User: How can a nanobody grip a surface crowded with acidic side chains, where a helix and a strand edge offer only scattered hydrophobic footholds? The target is a thioredoxin-like fold domain-containing protein from Denitrovibrio.

Target sequence: MLKIEVFYDGTEDNETPLKAEEIREKYGNKVDLYLLDISEETAPAVYGTINPPAVVLDGKQVYKLEGASSLAGIVKNAIF

Starting nanobody: QVQLQESGGGLVQAGDSLRLSCTTSGSIRRFFVMGWFRQAPGEEREFGASILITGRTDYADSVKGRFTISRDNAKNTVYLQMNSLKAEDTAVYYCAATRRVVVRSEDDYEYWGQGTQVTVSS

Modelled complex:
Amino acid sequence: MLKIEVFYDGTEDNETPLKAEEIREKYGNKVDLYLLDISEETAPAVYGTINPPAVVLDGKQVYKLEGASSLAGIVKNAIF
Amino acid sequence: QVQLQESGGGLVQAGDSLRLSCTTSGSIRRFFVMGWFRQAPGEEREFGASILITGRTDYADSVKGRFTISRDNAKNTVYLQMNSLKAEDTAVYYCAATRRVVVRSEDDYEYWGQGTQVTVSS
């Protein structure tokens, strides 16, 4: 199962957890999704500089969540 | 190194109330889900209640209406308020936490406390 890590800054972003909850409700066991608050823990150095909010797929591909890029869209594409 | 510490267990009478606390060594905002499990002697550990970082709660049918899970981010603590306690609530109660967004079983929880004993006498 594809591991999906969502990085956000909990000191300024109260929407990313809500979007993660929506994905939980929609996809259930079809996703292995983690939510990581970078104000509380350090992202792995191998990912380079993480500019939150961002998604890392399977520990390799880094996507910035901005503009038209959405968490739901990235997750949908990753599982189909 | 995440540490979860339960407290508030003890011996009470049927019908009494008791509040359990689970304090983390860091911020509870690290975890998408925190929850309480319990294990009676000779039984499998079972789900009691959970709370999401968003505030949404879930309860096992056996405790629904009697137990309330809540969180206090400022104190880095999750509580389990247990009302109308029954002898069958006697168990070791464990706090658990995870960054996983989707949790279906105890195997999905990354971090566990050591447990606190709750004994309800008739």

Reply: It has to match charge and shape together. Initially, CDR1 arginines pair with target E40 and E41, CDR2 meets the helix around target E21, and CDR3 runs along target strand residues L33 to L36. Numbering is sequential along each chain. All structures and outcomes here come from a structural model, so they are plausible predictions that no measurement has checked. Each mutant is compared with the reference, the best design so far.

User: What does R104K do in CDR3?

Reply: The modelled interface is essentially unchanged, so the reference stays. Both long, positive side chains rest against target N29.

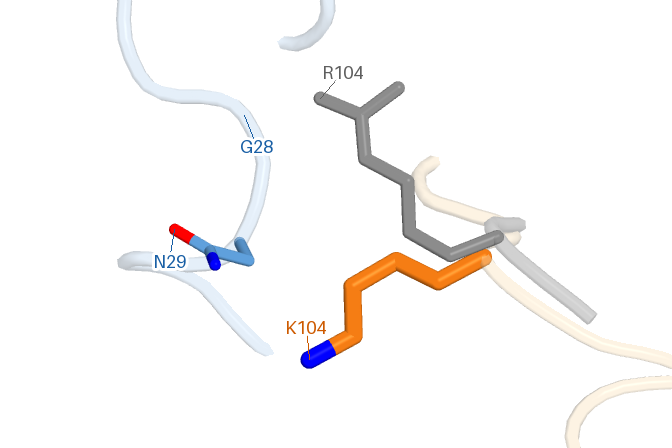
R104K beside target G28 and N29, with the old side chain gray, the new one orange and target residues blue. Here and below, any dashes link polar atoms that lie close in one sampled model; a bond that most other predictions lack is treated as absent in the text.

User: And R99H?

Reply: This mutant is a far better predicted binder and becomes the reference. Histidine keeps the backbone hydrogen bond to target L35 and the contact with L36. It replaces arginine's salt bridge to target E41 with a hydrogen bond and packing, suggesting that a compact polar ring fits better here.

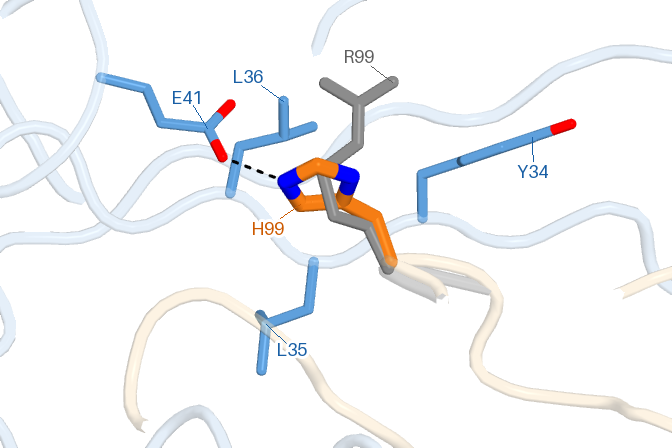
R99H among target Y34, L35, L36 and E41.

User: What about T54I in CDR2?

Reply: The modelled interface deteriorates sharply. Threonine touches target P17, L18 and E21 and hydrogen-bonds to E21. Isoleucine, lacking a hydroxyl, keeps only the E21 packing. Other contacts also go, including the salt bridge from binder R29 to target E40, so the small polar residue may help seat the whole nanobody.

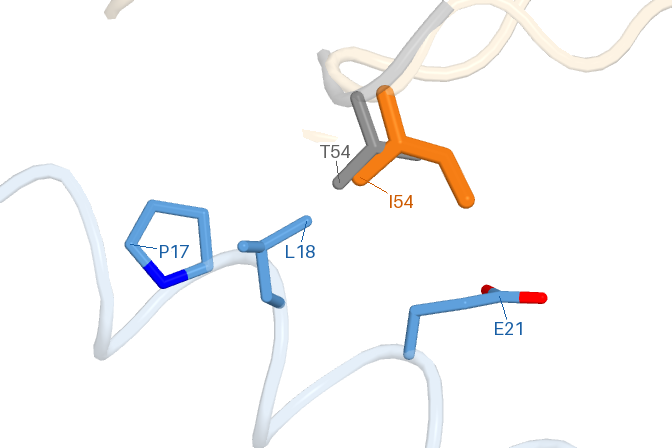
T54I near target P17, L18 and E21.

User: How does V101F fare?

Reply: It is strongly disfavored by the calculation. Valine nestles among target A20, R24, L33 and Y34, with backbone hydrogen bonds to R24 and L33. The mutant cannot be placed reliably, perhaps because phenylalanine is too bulky for this space between helix and strand.

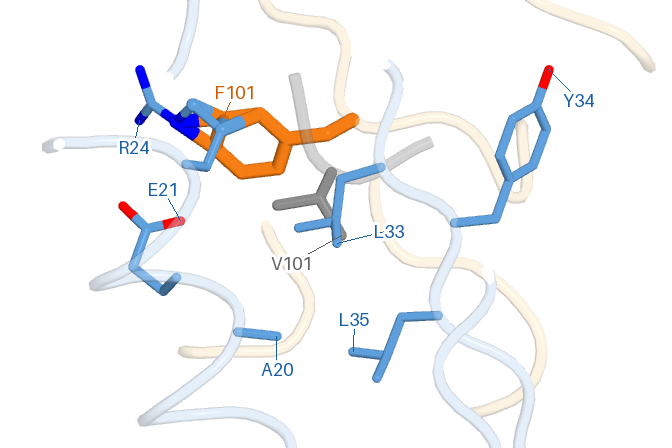
V101F with target A20, R24, L33 and Y34.

User: And V101I together with R104K?

Reply: The pair gives a better predicted binder, and both changes enter the reference. Isoleucine preserves valine's backbone bonds and trades contact with target A20 and Y34 for I23, while lysine still meets target N29. Elsewhere, binder R30, F32 and I53 gain contacts, though R29 loses its salt bridge. Since R104K alone is neutral in the starting design, the slightly larger aliphatic side chain probably supplies the gain.

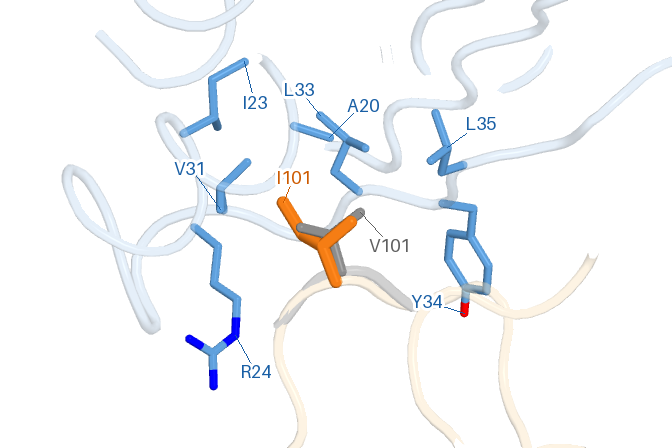
V101I amid target A20, I23, R24, L33 and Y34.

User: What happens with R30P in CDR1?

Reply: The result is a much poorer predicted binder, with no dependable placement. Arginine forms a salt bridge with target E41 and a hydrogen bond to the backbone of E40. Proline's side chain can do neither and may also distort the loop.

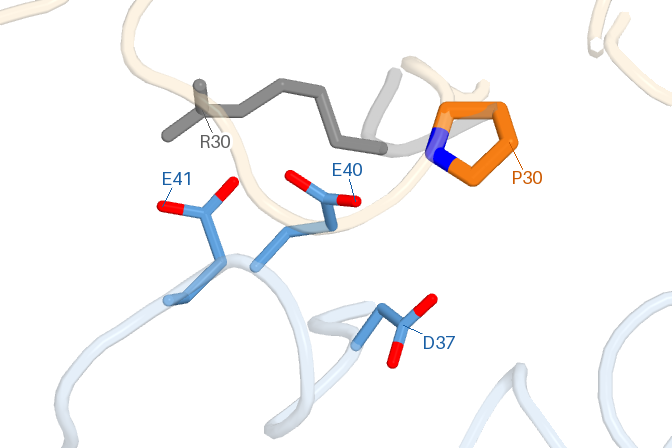
R30P laid onto the earlier design's pose, near target D37, E40 and E41.

User: What about F32M with R100Q?

Reply: The calculation strongly disfavors them and leaves the docking uncertain. Binder F32 covers target A20, E21, R24 and L35, while binder R100 pairs with target D32 and hydrogen-bonds to Y34. An aromatic ring and a charge vanish together, so their effects cannot be separated.

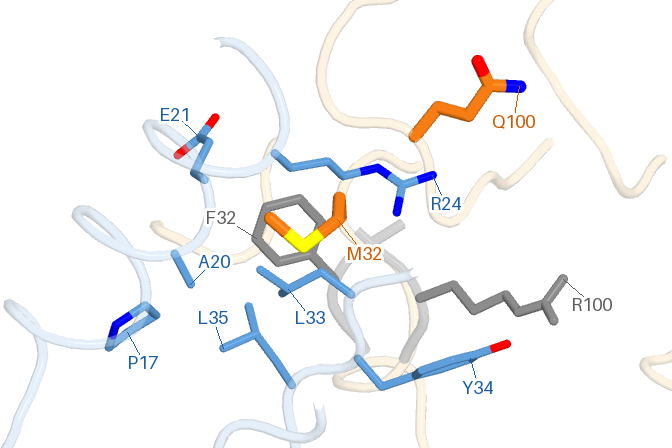
F32M and R100Q with target A20, E21, R24, Y34 and L35.

User: And K104S?

Reply: Predicted binding stays about level, and the reference keeps lysine. Serine hardly reaches target N29, which suggests that lysine's contact there contributes little.

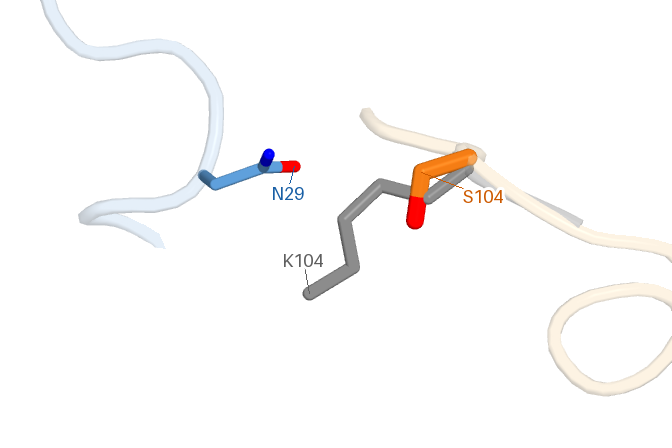
K104S beside target N29.

User: What does F32L do?

Reply: It makes a far poorer predicted binder, without a trustworthy arrangement on the target. Leucine is still hydrophobic, so phenylalanine's broad, flat ring probably matters for spanning the target helix and L35.

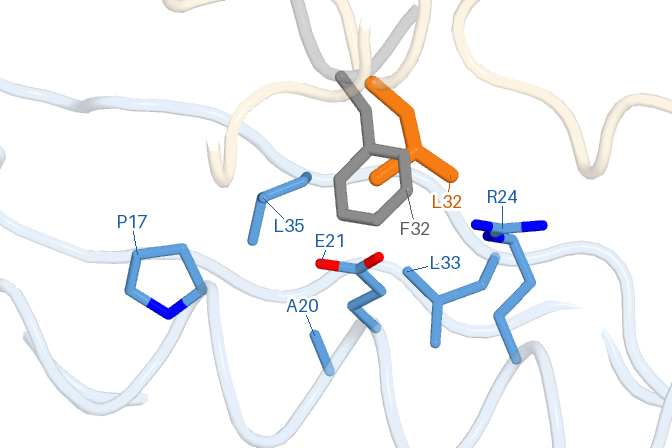
F32L facing target A20, E21, R24 and L35.

User: How about R100L with V102T?

Reply: The modelled interface deteriorates greatly, and no clear docking emerges. Leucine cannot reproduce arginine's polar bonds to target D32 and Y34, and threonine puts a hydroxyl where valine leans on target R24 and G28. Either change, or both, could be responsible.

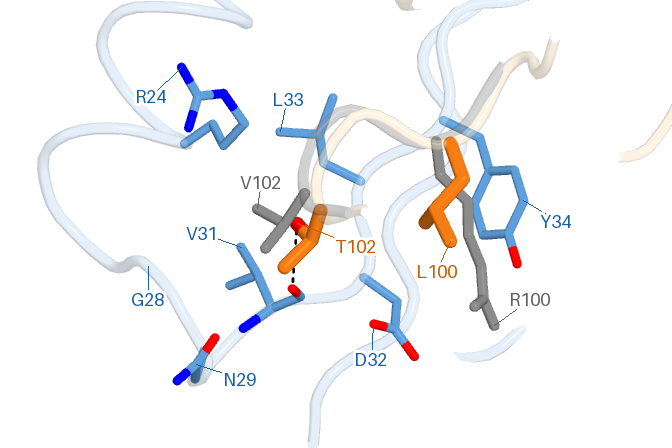
R100L and V102T with target R24, G28, D32 and Y34.

User: And L52P with K104H?

Reply: This mutant is heavily disfavored by the calculation, and its position is unresolved. In the reference, leucine lies against target E21 and R24, and lysine against target N29. Binder position 104 tolerates other changes, making proline in CDR2 the likelier cause, though neither change is tested alone.

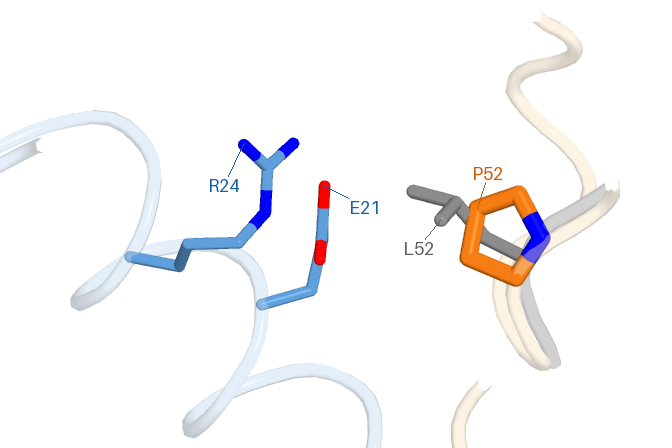
L52P next to target E21 and R24.

User: What comes of S27R?

Reply: The modelled interface improves, making this the reference. Serine contacts only target E40. Arginine keeps that packing and backbone hydrogen bond, adds salt bridges to target D37 and E40, and hydrogen-bonds to S39. Its reach and charge appear to suit this acidic patch, outweighing the lost hydrogen bond between binder H99 and target E41.

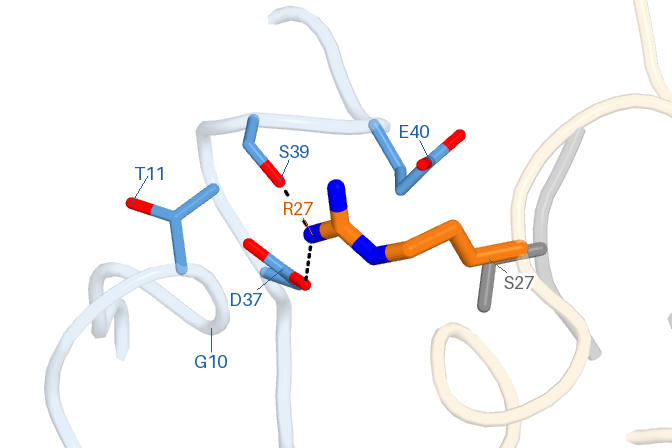
S27R with target D37, S39 and E40.

User: And H99Y?

Reply: The mutant is a poorer predicted binder. Both rings touch target Y34, L36 and E41, the backbone bond to target L35 persists, and tyrosine even adds a hydrogen bond to E41. The contacts do not explain the decline.

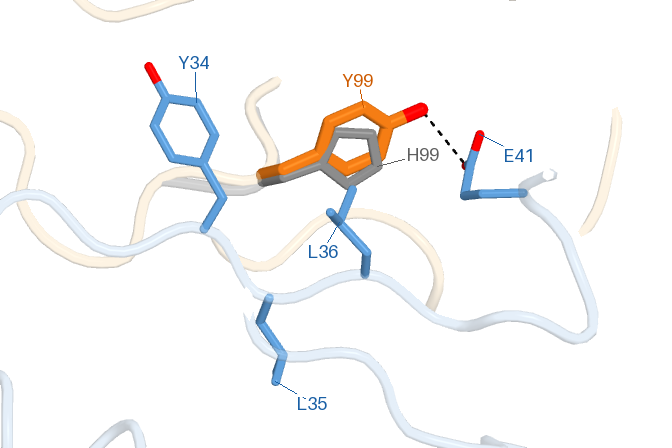
H99Y beside target Y34, L35, L36 and E41.

User: What about F32E?

Reply: The calculation disfavors it by a wide margin and finds no convincing complex. Glutamate replaces the ring lying on target A20, E21 and L35, probably sacrificing packing while bringing a negative charge near E21.

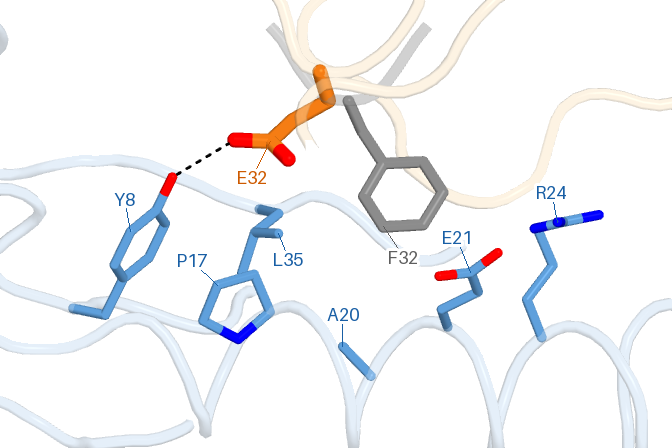
F32E near target A20, E21 and L35.

User: How does I101P fare?

Reply: It is a much poorer predicted binder whose placement is uncertain. Isoleucine fits against target I23, R24 and L33 and pairs with the L33 backbone. Proline has less reach and no amide hydrogen, so it likely disturbs both packing and strand pairing.

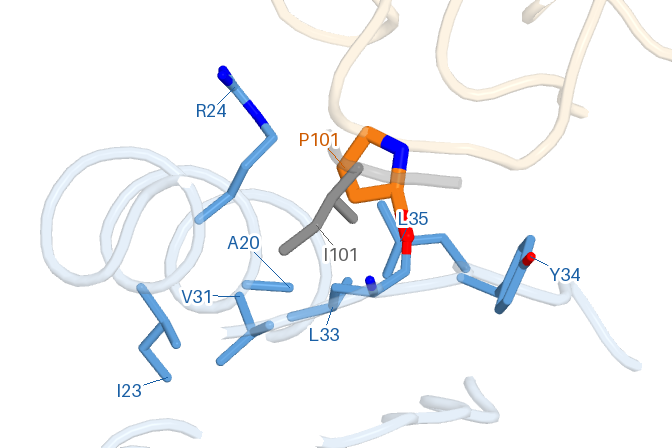
I101P among target I23, R24 and L33.

User: And G26H?

Reply: The modelled interface deteriorates markedly. Either residue only grazes target E40, but neighbors shift: binder R27 loses hydrogen bonds to target S39 and E40, and binder R30 loses its own to E40. New salt bridges from binder R29 to target D37 and E40 apparently do not compensate. Glycine may permit a loop shape that histidine resists.

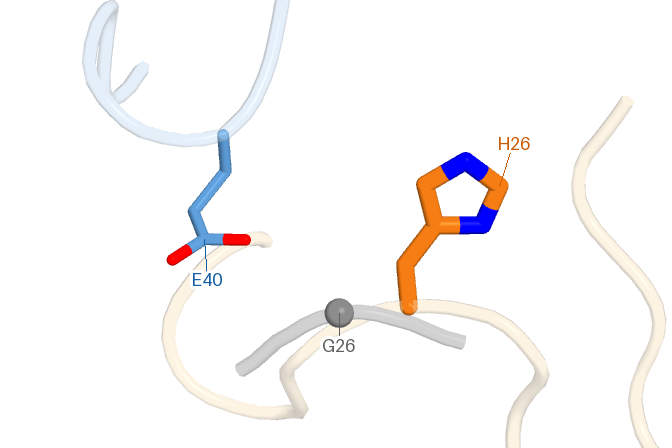
G26H beside target E40.

User: Which design comes out best overall?

Reply: The one carrying S27R, R99H, V101I and R104K. It is a far better predicted binder than the start, with a confidently modelled interface.

Its sequence: QVQLQESGGGLVQAGDSLRLSCTTSGRIRRFFVMGWFRQAPGEEREFGASILITGRTDYADSVKGRFTISRDNAKNTVYLQMNSLKAEDTAVYYCAATHRIVVKSEDDYEYWGQGTQVTVSS

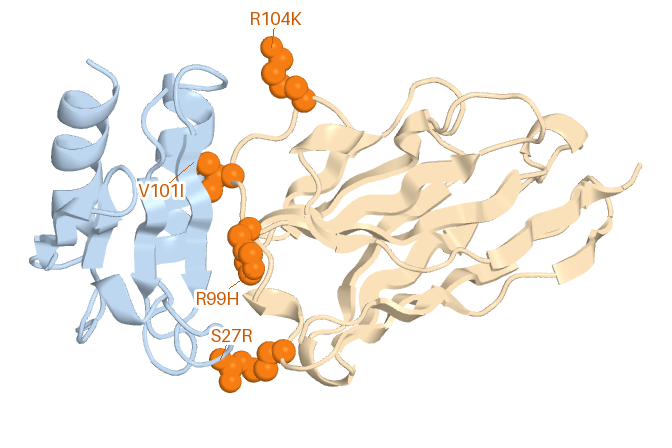
The final complex, with the target pale blue, the binder pale orange and side chains that differ from the start as orange spheres.

User: What does this target want from a binder?

Reply: The predictions favor positive charges around a closely fitted hydrophobic center. Binder R27 and R30 engage the target's D37, E40 and E41 patch. Binder R56 pairs with target E21 and E25, and binder R100 with target D32, although no mutant isolates either arginine's contribution.

Against the helix and strand, the favored binder residues are aromatic phenylalanine at 32, small, hydroxyl-bearing threonine at 54, compact histidine at 99 and aliphatic isoleucine at 101, the last two pairing with the target's backbone. Position 104 accepts arginine, lysine or serine.

The predictions also favor keeping binder G26 and avoiding proline in the contact loops, leucine or glutamate at 32, isoleucine at 54, and bulkier rings at 99 or 101.